# Mutating a nanobody against a Campylobacterota phosphoesterase

Target, a phosphoesterase from Campylobacterota: MNIGVISDTHDRVDFTREAVEKLKSFDIEILIHAGDIGEKVCRYLDGLDIPVIAVFGNTDSAHLLECCSRVNLQKQPYYFTIKNTTFKLMHQPYYLTPDTDIVIYGHLHKFECQKAKALFLNPGEVCAREKPRIESALLELESKNVTYIYKDLENDTWMEERVCA

Starting nanobody, numbered sequentially rather than by an antibody scheme: QVQLQESGGGLVQAGGSLRLSCAASGRMSSDNSMGWYRQAPGKERELVATISYGGSIKYADSVRGRFTIARDNAKNTVYLQMNSLNPEDTAVYYCNAEERLPGGSVVLEYWGQGTQVTVSS

The predicted pose of the binder on its target:
Amino acid sequence: MNIGVISDTHDRVDFTREAVEKLKSFDIEILIHAGDIGEKVCRYLDGLDIPVIAVFGNTDSAHLLECCSRVNLQKQPYYFTIKNTTFKLMHQPYYLTPDTDIVIYGHLHKFECQKAKALFLNPGEVCAREKPRIESALLELESKNVTYIYKDLENDTWMEERVCA
Amino acid sequence: QVQLQESGGGLVQAGGSLRLSCAASGRMSSDNSMGWYRQAPGKERELVATISYGGSIKYADSVRGRFTIARDNAKNTVYLQMNSLNPEDTAVYYCNAEERLPGGSVVLEYWGQGTQVTVSS
């Protein structure tokens, strides 16, 4: 099972569409969003043909629940299990304990991946605010392999890098 | 955030009764089921009972006729009435919920932290 992971879209529907289309080329079955979504991006995600799991970020209001009814949108920390693999999803990194198999966070606008007692993953930023990159992650559920997938906006080129192997 | 909170465990004499409760907080789709699993020391976790949102029920053979599962959909709460308890029912009882996401076949599972049930002779 392939899972797409994004964060910090900040209403950049243009960049979010590019990231989601790239991730779908890897046959992802689920998209996870680690927060700071924006109303327009939430409406875009609501129209996807794949399930979307998300948390509110610090810039998101409860009004998002009126914008995107099909997105599985919850308050952080959000604990869930897929096929016997346990997840903790948050936006702000206030709950970074290894109490699940996979811990996903956002907020920092920085791609981070570390395998320890848990897999810790920040997929970076889609909004390209801190650097000229549309950032995302591909997560293979069974192997816990992570691929950093980003578009370099200076070169208009997609790059792929296996990380935390 | 979806959280499952168990209550009602404890110590009871053989032949006695207990009632377990589990409340789900947060939002789940109506395409869900809730239930109970148990794990005795040195054994694998096993199904006890499940009930779907629509009221479809399954029991493990070992509890059939002694345990009754029920659910209050308005409160997202599941109950397990345990009668005629015996020492072999001694275990940690875990609340479980399963939710099918819209637009696919993906199922999310949620687990409680467990409540101890001890049946003394």

All structures and effects on binding described here were computed, so they are plausible estimates rather than measurements.

## 1. Tyr110Ala

On this prediction, Tyr110Ala would make binding much weaker. In the starting design, Tyr110 in the binder's CDR3 loop lay against target Tyr78 and Phe80 and formed a hydrogen bond with Tyr78. With alanine, the binder could not be placed reliably on the target. A methyl group was probably too short to reach this aromatic patch. The starting design remained the best so far.

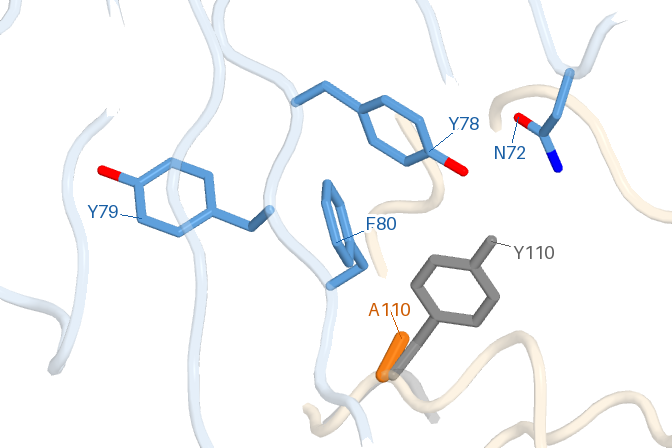
Tyr110Ala overlaid on the earlier pose, with the old side chain in gray, the new one in orange and target residues, including Tyr78 and Phe80, in blue. Throughout, dashed lines are the polar contacts of just the one model drawn; only those that persist from model to model count as bonds in the text.

## 2. Gly104Tyr

What Gly104Tyr did to predicted binding was weaken it greatly. Gly104, in CDR3, had only grazed target Pro51, and the variant gave no dependable complex. So slight a contact did not explain the loss, although the loop may have needed glycine's backbone freedom or lacked room for a ring. Glycine was kept.

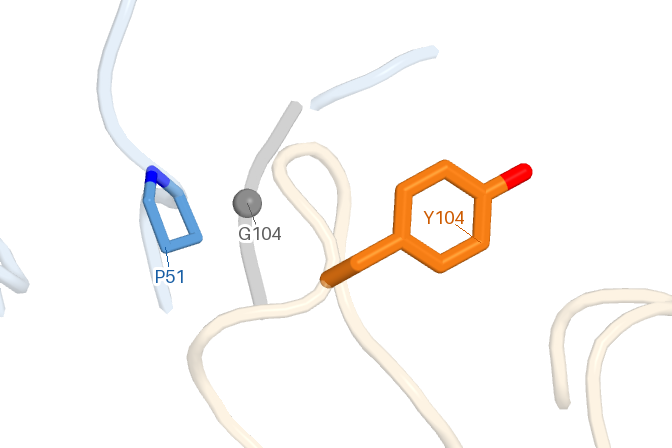
Gly104Tyr shown with target Pro51.

## 3. Ser29Phe and Gly103Phe

With Ser29Phe and Gly103Phe, the binder was expected to bind less tightly. In CDR1, Ser29 had made no consistent contact, whereas Phe29 rested on target Arg70 and Asn72. In CDR3, Gly103 had skimmed target Asp49, Pro51 and Arg70, and Phe103 pressed against Asp49, Ile50 and Arg70.

Both rings found target surface, so added contact alone did not make a better design. This variant could not show which mutation was responsible, and the pair was dropped.

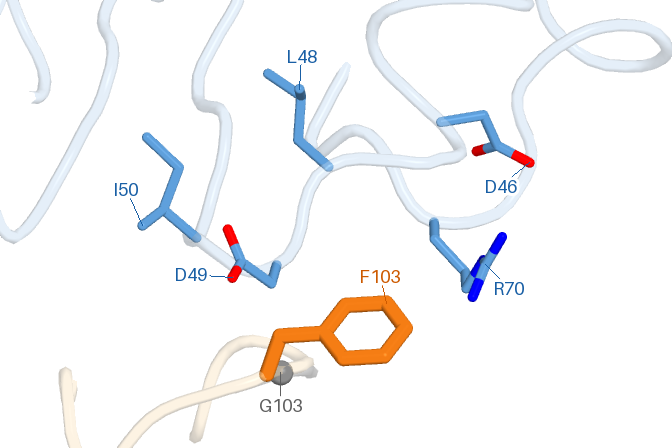
Gly103Phe among target residues including Asp49, Ile50 and Arg70.

## 4. Ser29Phe

Ser29Phe alone, as modelled, would make binding about the same as in the starting design. The binder's Phe29 again met target Arg70 and Asn72, where serine had no lasting partner, but brought no clear benefit. This pointed to Gly103Phe as the likely liability in the previous pair, perhaps because its nonpolar ring covered charged target residues without offering hydrogen bonds. The starting design stayed the best so far.

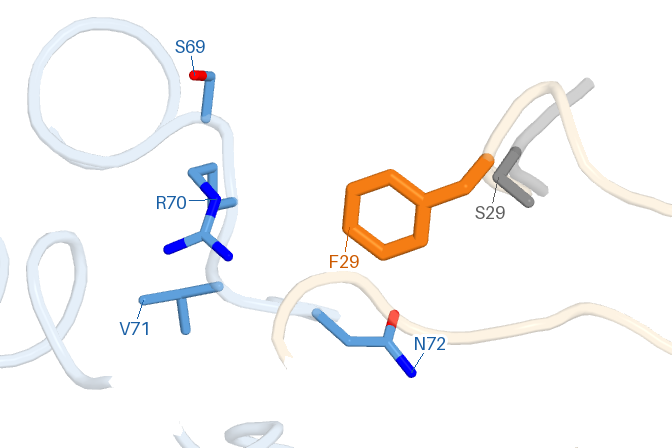
Ser29Phe beside target Ser69, Arg70, Val71 and Asn72.

## 5. Arg27His

The computed effect of Arg27His was to weaken binding severely. Arg27, in CDR1, had leaned on Leu65 in a target helix and hydrogen bonded to the backbone of target Leu73, while its own backbone bonded to target Gln74. No trustworthy arrangement emerged with histidine. The shorter, mostly neutral side chain presumably could not match arginine's reach as a hydrogen bond donor. Arginine was retained.

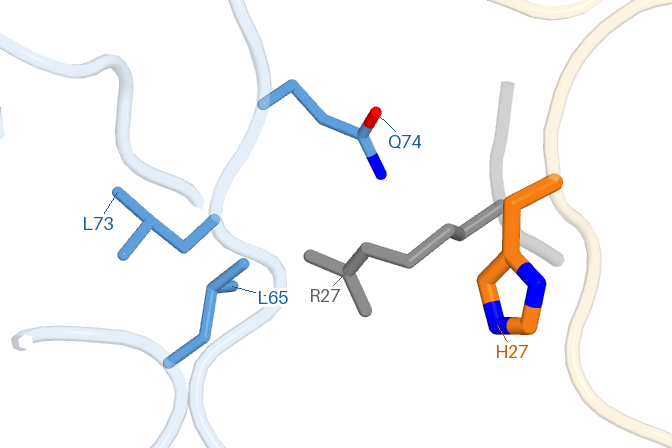
Arg27His shown with target Leu65, Leu73 and Gln74.

## 6. Val107Pro and Tyr110Lys

With Val107Pro and Tyr110Lys, both in CDR3, the binder was expected to bind more tightly. Pro107, like the valine before it, only brushed target Thr81 and Ile82. Lys110 still lay against target Tyr78 but gave up tyrosine's hydrogen bond and its contact with target Phe80. Elsewhere, binder Val106 traded target Pro51 for Met1, and binder Gln1 lost its backbone hydrogen bond to target Gln74.

Position 110 evidently did not require a ring here: lysine's long hydrocarbon stem could reach a surface that alanine probably could not. Proline may have stiffened the loop in a useful shape, but the contacts did not explain the gain, and neither mutation was tested alone. Both were carried forward in the new best design so far.

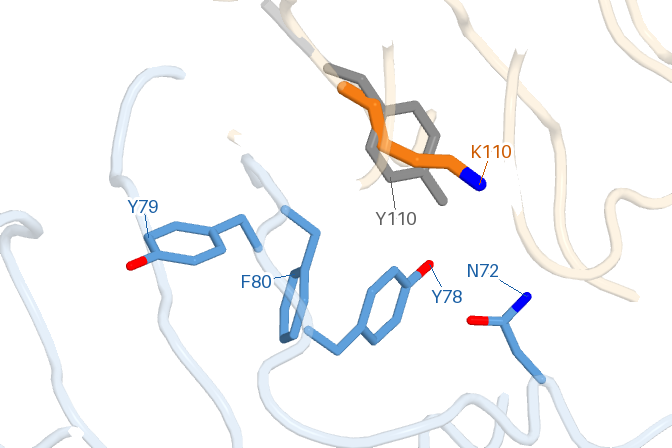
Tyr110Lys with target Asn72, Tyr78, Tyr79 and Phe80.

## 7. Leu108Asn

According to the prediction, Leu108Asn would make binding far weaker. In the best design so far, CDR3 residue Leu108 sat on Ile53, Phe80 and Ile82, a hydrophobic patch on the target's strands. The variant had no convincing placement. Asparagine is close to leucine in size, so the likely problem was burying a polar amide among side chains that could not hydrogen bond to it. The mutation was discarded.

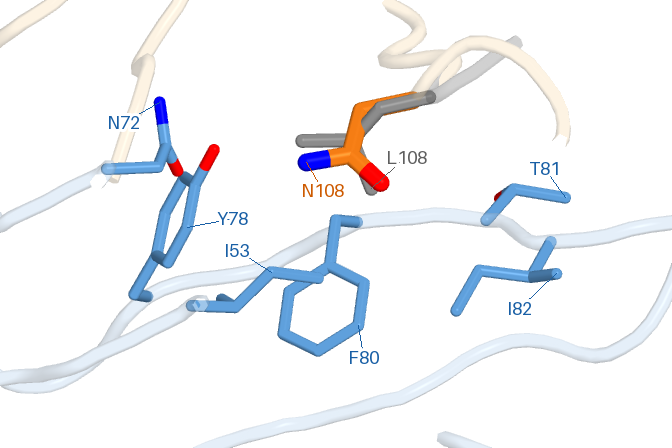
Leu108Asn superimposed on the earlier pose, near target Ile53, Phe80 and Ile82.

## 8. Leu108Ser and Glu109Thr

What Leu108Ser and Glu109Thr did to modelled binding was weaken it sharply. Binder Leu108 had covered the hydrophobic patch, and its CDR3 neighbor Glu109 had formed a backbone-to-backbone hydrogen bond with target Thr81. The new complex was too uncertain for its contacts to be read.

Threonine could in principle make the same backbone bond, which made the small, polar serine the likelier cause, though the two effects were not separated. Neither mutation was kept.

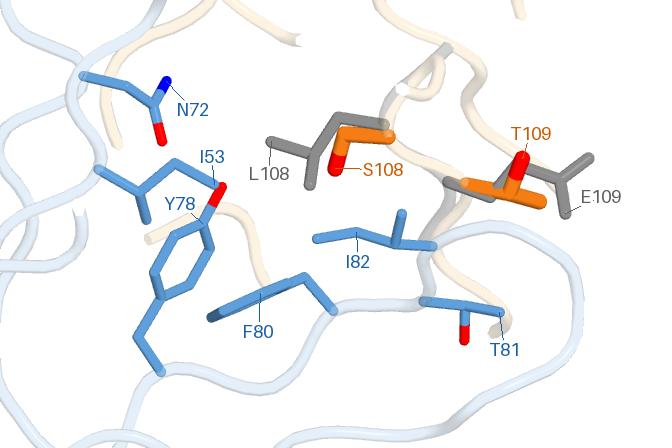
Leu108Ser and Glu109Thr overlaid on the earlier pose, with target residues including Ile53, Phe80, Thr81 and Ile82.

## 9. Gly103Phe and Leu108Phe

With Gly103Phe and Leu108Phe in CDR3, the binder was expected to bind much less tightly. Gly103 had lightly touched target Asp49, Ile50, Pro51 and Arg70, while Leu108 had fitted against target Ile53, Phe80 and Ile82. No reliable pose was found with the two rings.

Phenylalanine preserved the hydrophobic character of position 108 but may have been too bulky there. Gly103Phe was already suspect from variant 3, however, so either or both could have done the damage. The pair was set aside.

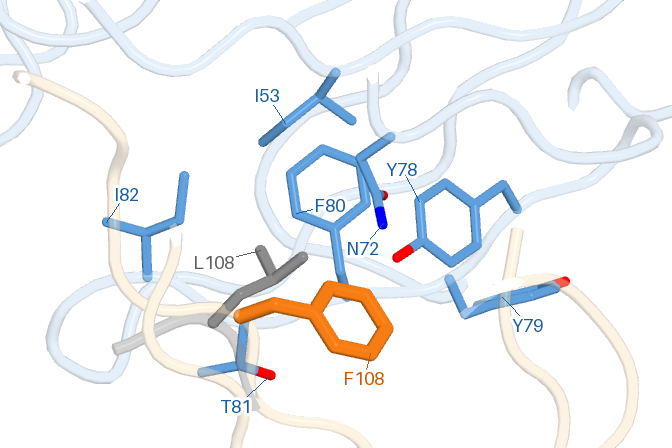
Leu108Phe placed on the earlier pose, near target Ile53, Tyr78, Phe80 and Ile82.

## 10. Gly103Arg and Leu108Ile

On this prediction, Gly103Arg and Leu108Ile would make little difference to binding. Where glycine had hardly engaged the target, the binder's Arg103 hydrogen bonded to the backbones of target Asp46 and Leu48 and lay along Leu48, Asp49 and Arg70. It also brought its positive charge close to that of target Arg70. Binder Ile108 kept leucine's contact with target Ile82 but lost Ile53 and Phe80.

The new hydrogen bonds may have been offset by charge repulsion or by reduced packing. Isoleucine was at least tolerated in this pairing, consistent with a need for a leucine-sized aliphatic side chain. The best design so far was unchanged.

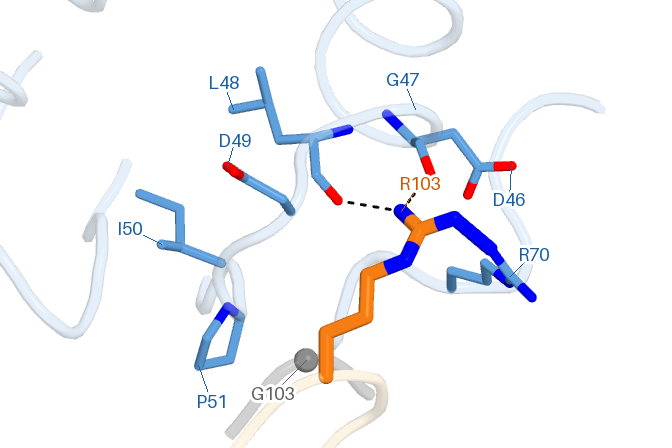
Gly103Arg with target residues including Asp46, Leu48, Asp49 and Arg70.

## 11. Pro102Ser and Val106Ile

The predicted effect of Pro102Ser with Val106Ile was to weaken binding greatly. In CDR3, Pro102 had rested against target Arg70 and Val106 against target Met1. The variant's position on the target was left unresolved. Serine may have loosened a turn that proline held in place, or isoleucine's extra carbon may have crowded the interface. The result could not distinguish these possibilities, and both mutations were dropped.

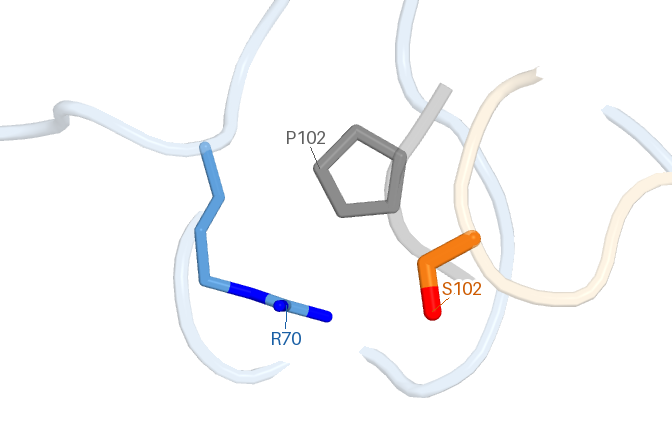
Pro102Ser superimposed on the earlier pose, beside target Arg70.

## 12. Leu101Arg

With Leu101Arg, the binder was expected to hold the target far less tightly. Leu101, in CDR3, had nestled against target Pro51, Ile53 and Asn72, and no credible complex was obtained with arginine. This largely nonpolar site adjoined the patch under binder Leu108 and probably could not accommodate a longer, charged side chain. Leucine stayed.

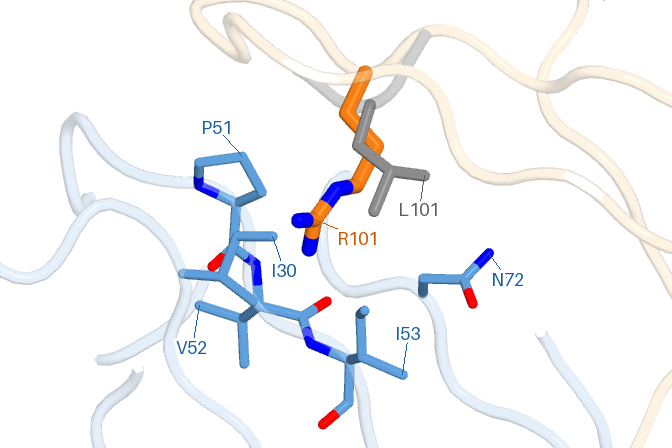
Leu101Arg overlaid on the earlier pose, with target residues including Pro51, Ile53 and Asn72.

## 13. Arg27Leu

As computed, Arg27Leu would make binding weaker. In the best design so far, binder Arg27 contacted target Leu65 and hydrogen bonded through its backbone to target Gln74. Leu27 made no persistent contact, although its CDR1 neighbor Met28 now settled on target Arg70.

Hydrophobicity alone thus did not preserve the contact with Leu65. Together with the histidine result, this suggested that the position benefited from arginine's length and polar tip. The mutation was not adopted.

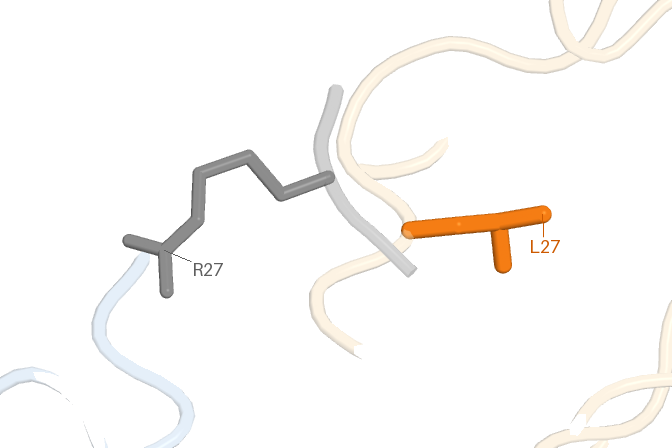
Arg27Leu with the old binder laid onto the new pose and no target residue near enough to be drawn.

## 14. Leu108Gly

What Leu108Gly did to predicted binding was weaken it drastically. It removed the CDR3 side chain that had covered target Ile53, Phe80 and Ile82, and the binder no longer had a well-defined placement. Glycine introduced no polar side chain, so losing the hydrophobic packing may have been enough, with extra loop flexibility possibly contributing. Leu108 was retained.

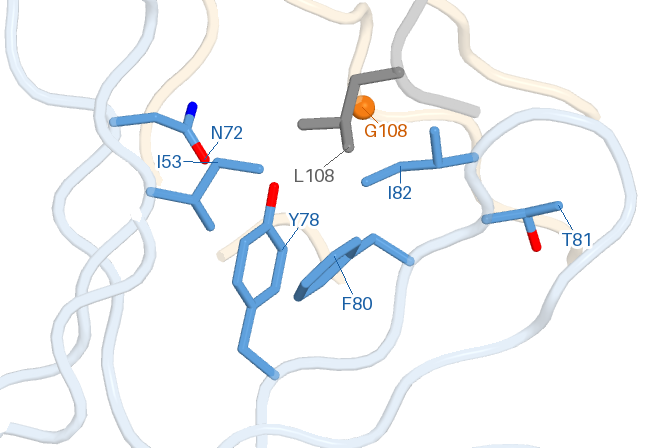
Leu108Gly placed on the earlier pose, near target Ile53, Phe80 and Ile82.

## 15. Ser29Phe

With Ser29Phe added to the design carrying Pro107 and Lys110, the binder was expected to bind much more tightly. Ser29 had lacked a stable contact, whereas Phe29 lay across target Arg70, Val71 and Asn72. Nearby, binder Arg27 gained hydrogen bonds to the backbones of target Leu65 and Cys68, along with packing against Ser69. Binder Leu108 lost its contact with target Ile53.

The same mutation had made little difference in variant 4. The CDR3 changes may have let the binder sit so that the ring and Arg27 could engage this target loop together. Ser29Phe was kept.

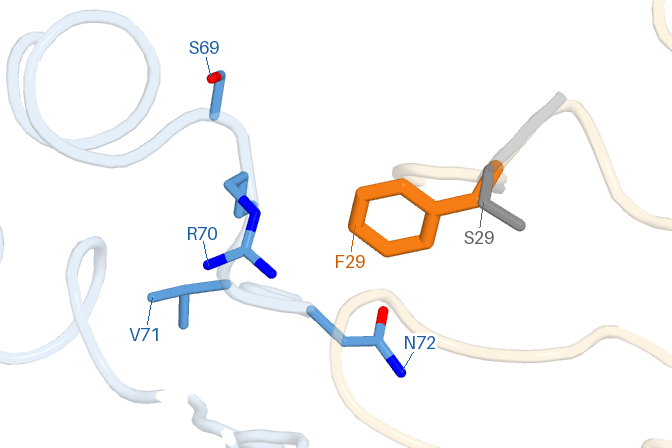
Ser29Phe with target Ser69, Arg70, Val71 and Asn72.

## The final design and what the target favored

The best design overall was variant 15, which carried Ser29Phe, Val107Pro and Tyr110Lys. It had a confidently modelled interface and was predicted to bind far more strongly than the starting nanobody.

Final sequence: QVQLQESGGGLVQAGGSLRLSCAASGRMFSDNSMGWYRQAPGKERELVATISYGGSIKYADSVRGRFTIARDNAKNTVYLQMNSLNPEDTAVYYCNAEERLPGGSVPLEKWGQGTQVTVSS

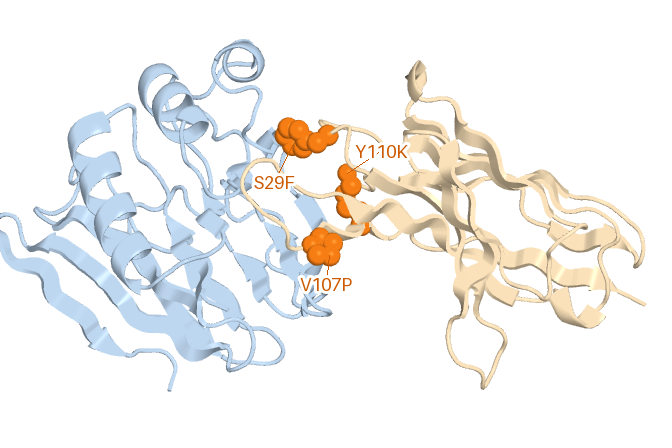
The final complex, with the target in pale blue, the binder in pale orange and the side chains from Ser29Phe, Val107Pro and Tyr110Lys as orange spheres.

The predictions favored a CDR3 that placed medium-sized aliphatic side chains on the target's hydrophobic surface: Leu101 on target Pro51 and Ile53, and Leu108 on target Phe80 and Ile82. Beside them, binder Glu109 paired its backbone with target Thr81, and position 110 appeared to need enough length to reach target Tyr78. Lysine did best there, in combination with Pro107. In CDR1, the predictions favored Arg27, a long hydrogen bond donor to the target backbone, and an aromatic ring at position 29 over target Arg70 to Asn72. That ring helped only once the CDR3 mutations were present, so a neutral mutation can be worth retesting after other changes.

The predictions argued against polar or very small residues at binder position 108, arginine at 101, alanine at 110, shorter replacements for Arg27, and aromatic rings in place of Gly103 or Gly104. Phenylalanine at 108 and the changes to Pro102, Val106 and Glu109 also fared badly, though they were tested only in pairs. Overall, the favored binder kept its CDR3 leucines in place and extended its CDR1 contacts along the neighboring target loop.